# Reading the interface of a minibinder for a gas vesicle protein

The surface this binder covers runs from a short loop, along the face of a helix and onto neighboring strands, mixing charged side chains with small uncharged ones. It belongs to a gas vesicle protein from Streptomyces.

The target sequence, possibly one domain of that protein: MPARDELLIDLIDHTEREGAGPRLTVITHGVVLTGRLTTHRTWAVSVADLLDDDSAPDEHFGEAFRREAAEPLARPPVFLHLHGCRLISGASSSPAAVGEYFRVPLDSVTAWSVR

The 69-residue starting binder: SMSPKELFLAIIKAGKAEPVLELIKKANNYAILNKFDVIIDKEVKDKKEKKEFKKILFKARLEVDEAES

The binder meets the target with its third and fourth helices. In each round, a script mutates the working design, the best so far, and the result is compared with it. All structures and binding effects here are computed, and none has been tested experimentally.

## 1. What does Phe58Thr + Glu68Tyr do?

Predicted binding is reduced. In the starting binder's fourth helix, Phe58 rests against target Glu100 and Tyr101, while Glu68 forms a salt bridge with target Arg36. The mutant cannot be placed reliably on the target. Losing either the ring or the charge could be responsible, and the starting design stays.

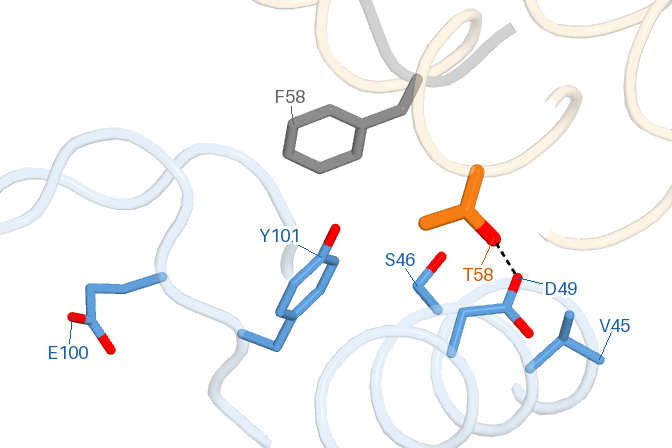
Phe58Thr near target Glu100 and Tyr101, with the old side chain in gray, the new one in orange and target residues in blue. These views use one predicted model apiece and draw its polar contacts as dashes; the text goes by what most predictions agree on, which may be fewer bonds.

## 2. How does Asp37Phe + Asp65Glu fare?

Predicted binding improves, and this becomes the working design. In the third helix, Asp37 only grazes the target, whereas Phe37 lies against target Thr42 and Val45, a plausible seat for a hydrophobic ring. Glu65, in the fourth helix, keeps the salt bridges to target Arg23 and Arg36. Some polar contacts disappear elsewhere, and the gain cannot be assigned to either mutation alone.

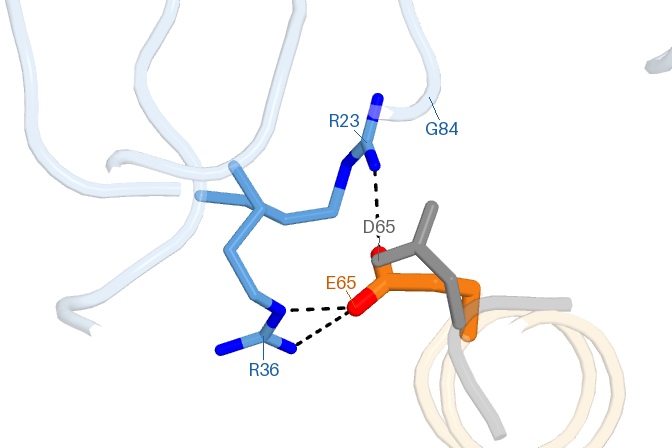
Asp65Glu beside target Arg23 and Arg36.

## 3. What happens with Asn34Asp?

Predicted binding is much weaker, so Asn34 stays. This third-helix residue hydrogen-bonds to target Thr38 and the backbone of target Gly19, and touches target Thr42. With aspartate, the model finds no dependable binding position. The shapes are nearly identical, but aspartate cannot donate a hydrogen bond and brings a negative charge, which probably suits this site poorly.

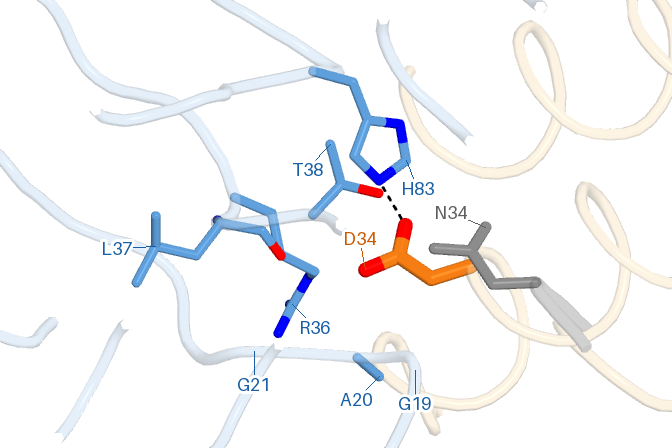
Asn34Asp among target Gly19, Ala20 and Thr38.

## 4. Where does Phe37His + Asp41Glu lead?

It leads to a large drop in predicted binding, and the pair is discarded. Phe37 had covered target Thr42 and Val45, while binder Asp41, a helical turn along, touched target Val45 and paired with target Arg66. The new complex is too uncertain to read. Histidine's more polar ring may suit the patch less well, but the mutations are not separated here.

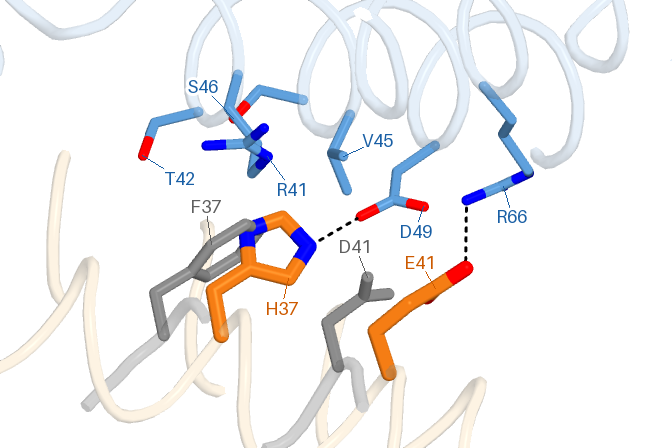
Phe37His + Asp41Glu near target Thr42, Val45 and Arg66.

## 5. What about Asn34Gln?

Binding is predicted to weaken, and the working design is kept. Glutamine offers the same amide on a longer side chain. It touches target Ala20 but loses the hydrogen bonds to target Gly19 and Thr38. Together with the aspartate result, this suggests that the site needs both asparagine's chemistry and its length.

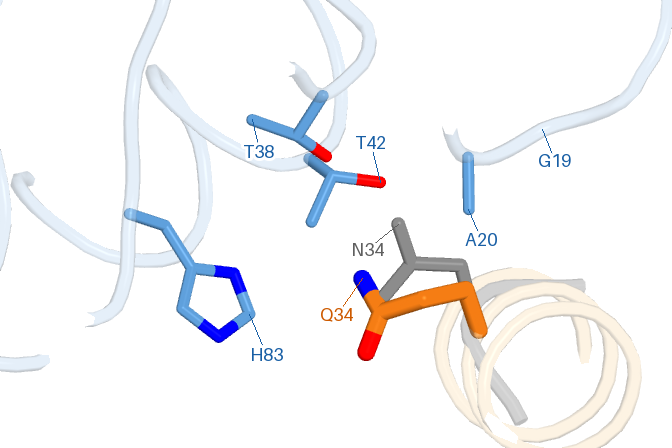
Asn34Gln near target Gly19, Ala20, Thr38 and Thr42.

## 6. What comes of Val38Leu?

Predicted binding is stronger, and Leu38 is carried forward. Both residues lean from the third helix against target Arg41. Leucine may fit better along the arginine's hydrocarbon stem, and it generally favors helices more than valine does. Binder Lys42 also no longer sits close to that arginine's like charge, though binder Phe58 loses contact with target Glu100.

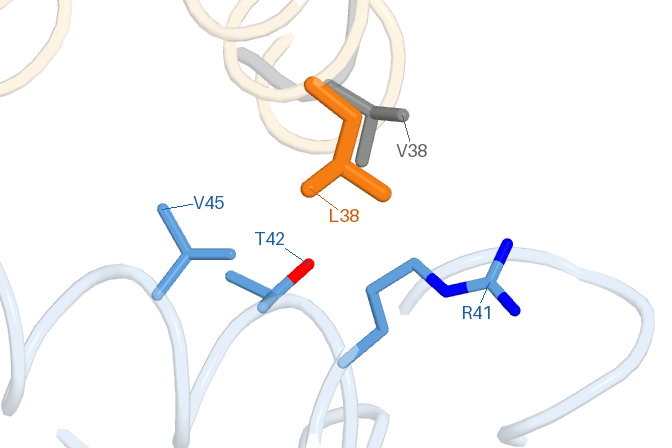
Val38Leu beside target Arg41, Thr42 and Val45.

## 7. How does Phe37Leu compare?

Predicted binding is reduced, so the phenylalanine remains. Leucine still reaches target Val45 but no longer covers target Thr42, and a new hydrogen bond from binder Arg61 to target Tyr101 does not compensate. Being hydrophobic seems insufficient here, and the broad ring probably matters.

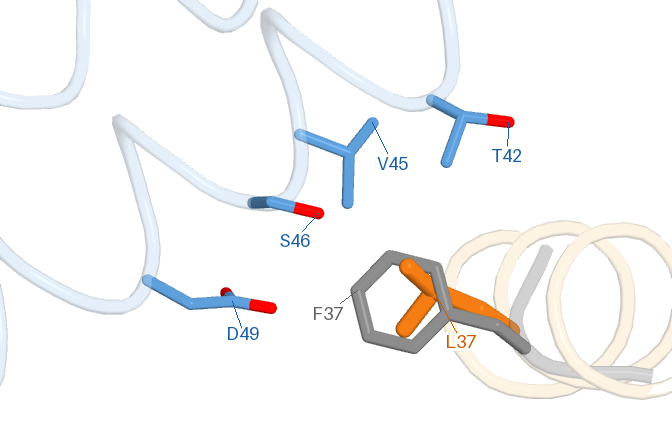
Phe37Leu near target Thr42 and Val45.

## 8. What does Asp41Glu + Phe58Lys change?

The pair improves predicted binding and joins the working design. Like the aspartate, Glu41 touches target Val45 and forms a salt bridge with target Arg66, while sitting near the like charge of target Asp49. Phe58 by now only brushes target Tyr101, and Lys58 only brushes target Asp49. These contacts do not explain the gain. Glu41 is evidently tolerated, though, which casts more suspicion on His37 in round 4.

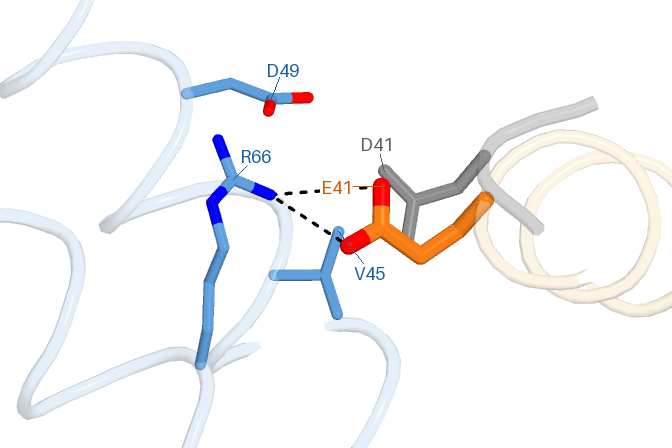
Asp41Glu with target Val45, Asp49 and Arg66.

## 9. What follows from Lys58His + Arg61Tyr?

Weaker predicted binding follows, and neither mutation is kept. Both fourth-helix positions are marginal beforehand. Afterward, His58 has no lasting contact and Tyr61 merely skims target Thr42. Removing positive charge near target Asp49 may hurt, as may the contacts binder Ala31 and Lys35 lose, but no cause stands out.

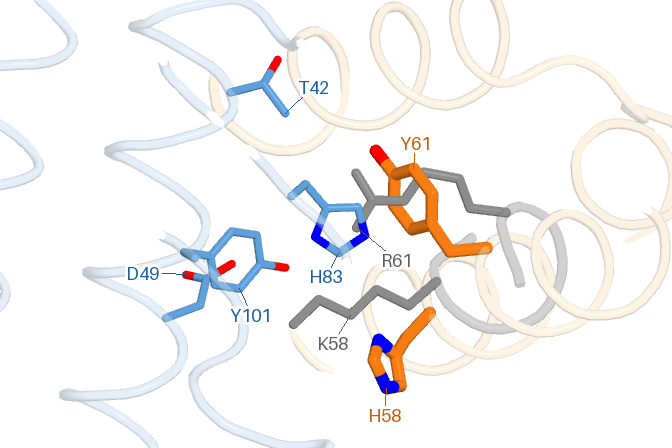
Lys58His + Arg61Tyr near target Thr42, Asp49, His83 and Tyr101.

## 10. What is the effect of Glu41Gln?

Predicted binding falls sharply, so Glu41 stays. Glutamine is about the same size and still touches target Val45, but it cannot form the salt bridge with target Arg66. This single mutation suggests that attraction to the arginine outweighs any repulsion from nearby target Asp49.

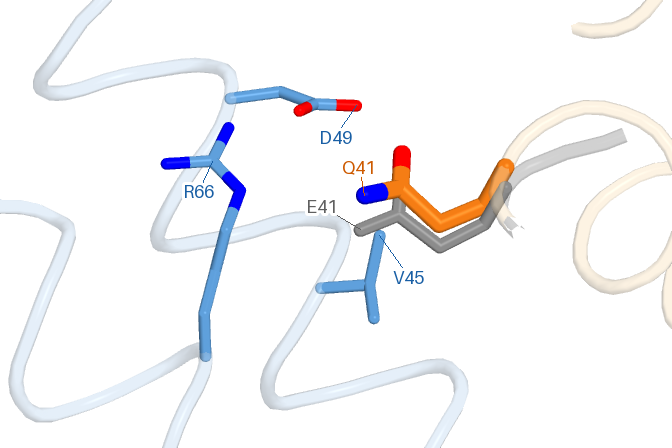
Glu41Gln among target Val45, Asp49 and Arg66.

## 11. And Glu65Pro?

Predicted binding is greatly reduced, and the proline is dropped. Glu65 pairs with Arg23 and Arg36 on the target's strands, whereas Pro65 makes no consistent contact. Proline also lacks the backbone hydrogen that a helix uses for bonding, so distortion of the fourth helix may add to the cost of the lost charge.

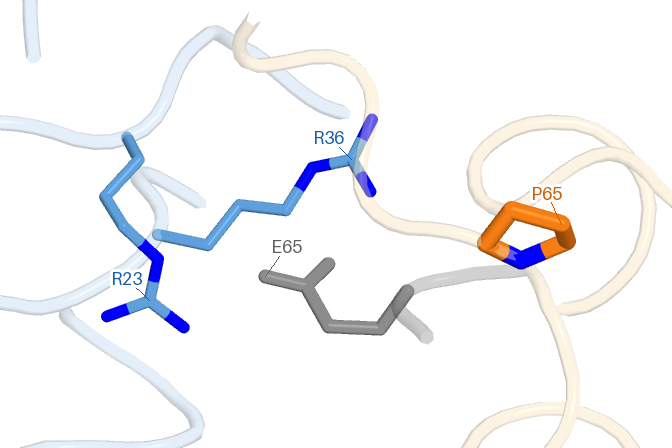
Glu65Pro near target Arg23 and Arg36.

## 12. How does Leu38Glu + Glu41Ile turn out?

The mutant has far weaker predicted binding and is set aside. It gives up the leucine against target Arg41 and the acid paired with target Arg66, and no trustworthy arrangement emerges. Glu38 could in principle pair with target Arg41, but nothing here shows that moving the charge can replace those contacts.

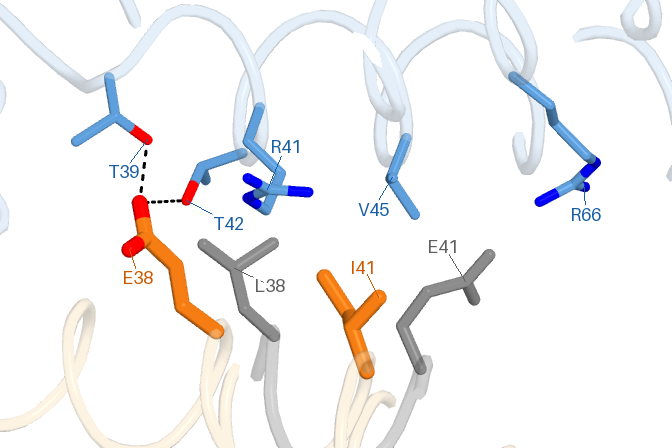
Leu38Glu + Glu41Ile near target Arg41, Val45 and Arg66.

## 13. What happens with Lys35Gln + Glu41Gln?

Predicted binding is weaker, leaving the working design as it is. Gln41 again lacks the salt bridge to target Arg66. In the same helix, Gln35 keeps lysine's contact with target Glu18 and adds a hydrogen bond to its backbone. The loss is milder than with Glu41Gln alone, so Gln35 may offset part of it, though it is never tried by itself.

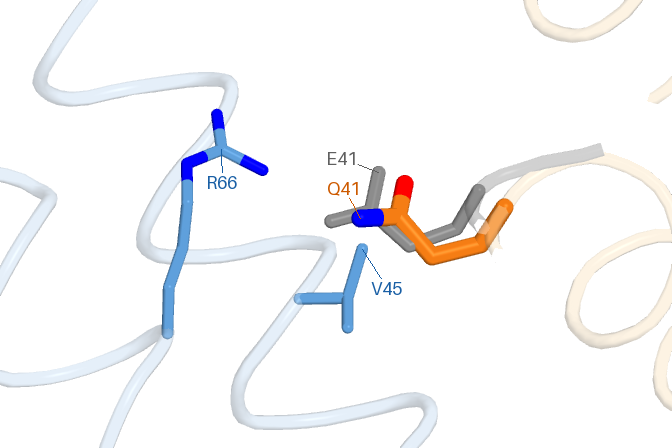
Glu41Gln with target Val45 and Arg66.

## 14. What does Leu38Val + Glu41Asp do?

Restoring these starting residues reduces predicted binding substantially, so the longer side chains stay. Val38 still meets target Arg41, and Asp41 still pairs with target Arg66. However, binder Phe37 shifts from target Thr42 toward Ser46 and Asp49, and binder Lys35 loses its contact with target Glu18. The shorter pair may seat the helix differently, and the result agrees with round 6's preference for leucine.

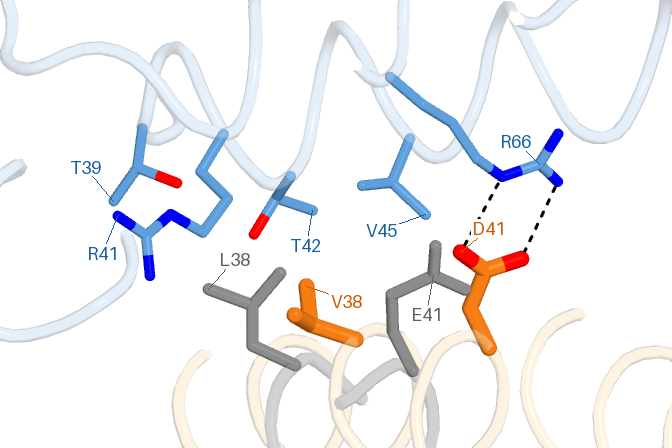
Leu38Val + Glu41Asp near target Arg41, Val45 and Arg66.

## 15. Where does Phe37Met + Glu41Asn leave the design?

Predicted binding is much reduced, and both mutations are rejected. The ring over target Thr42 and Val45 is gone, as is the charge facing target Arg66, and the binder's placement becomes uncertain. Rounds 7 and 10 suggest that either loss could contribute.

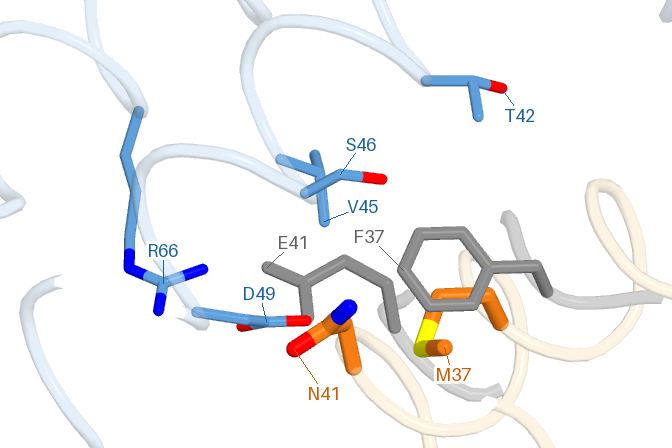
Phe37Met + Glu41Asn near target Thr42, Val45 and Arg66.

## 16. What comes of Ala31Thr + Lys58Arg?

A large loss in predicted binding rules this pair out. Ala31, in the third helix, sits against the target loop at Gly19 and Ala20, while the bulkier threonine keeps only the Ala20 contact. Arg58 gains contact with target Leu50 and a salt bridge to target Asp53, so added contacts are no guarantee. A branched side chain may crowd the loop, although Thr31 is not tested alone.

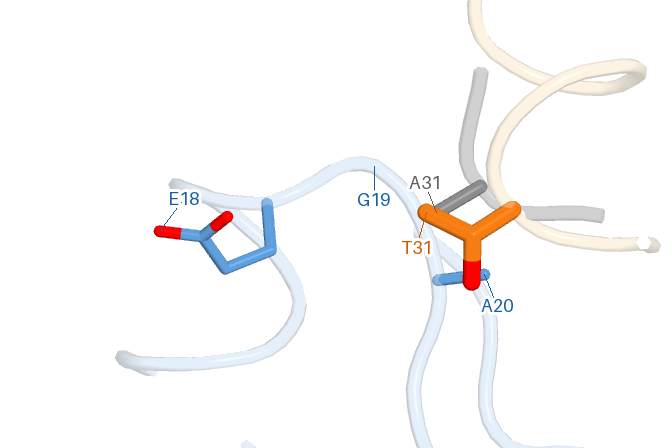
Ala31Thr beside target Glu18, Gly19 and Ala20.

## 17. How does Tyr30Ile + Ala31Gly fare?

Predicted binding is stronger, and both mutations are adopted. Ile30 keeps tyrosine's contacts with target Ala20 and Arg36 but gives up the hydrogen bond to target His83. Gly31 only skims the loop. Meanwhile, binder Asn34 gains contact with target Thr42, and binder Lys35 hydrogen-bonds to the backbone of target Arg17. Smaller side chains may let the helix settle more favorably, but their individual effects are unknown.

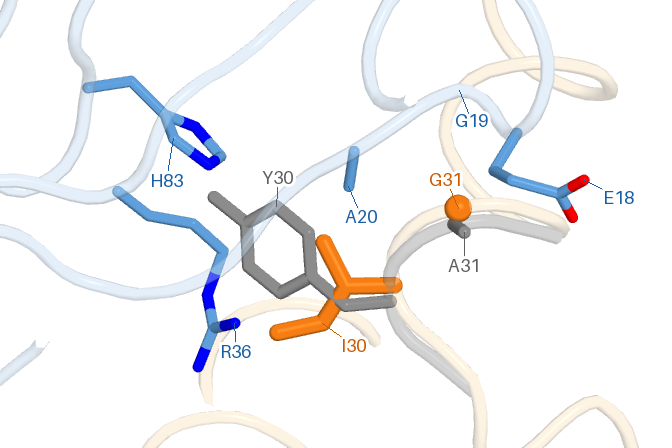
Tyr30Ile + Ala31Gly near target Gly19, Ala20, Arg36 and His83.

## What this target wants from a binder

The best design overall is the one from round 17: SMSPKELFLAIIKAGKAEPVLELIKKANNIGILNKFFLIIEKEVKDKKEKKEFKKILKKARLEVEEAES

It carries Tyr30Ile + Ala31Gly + Asp37Phe + Val38Leu + Asp41Glu + Phe58Lys + Asp65Glu. Its predicted binding is much stronger than the starting binder's, and its interface is modeled with confidence.

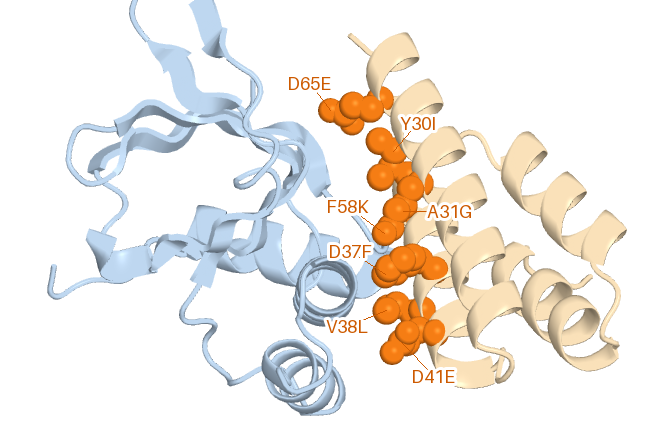
The final complex, with the target in pale blue, the binder in pale orange and side chains that differ from the start as orange spheres.

Along the binder's third helix, the predictions favor Asn34 for hydrogen bonds to target Gly19 and Thr38, a phenylalanine at 37 over target Thr42 and Val45, leucine at 38 against target Arg41, and an acid at 41 facing target Arg66. Beside the target's loop, they favor Ile30 and Gly31 as a pair.

On the fourth helix, they favor keeping Glu65 opposite target Arg23 and Arg36. Binder Glu68 also pairs with target Arg36, while binder Lys51 and Lys54 pair with target Asp53 and Asp49, respectively, though none of these is tested alone.

The predictions argue against charging or lengthening the binder's Asn34, replacing its Phe37 ring, neutralizing its Glu41 or putting proline at 65, and more tentatively against bulk at 31. On this surface, even conservative substitutions can carry a large predicted cost.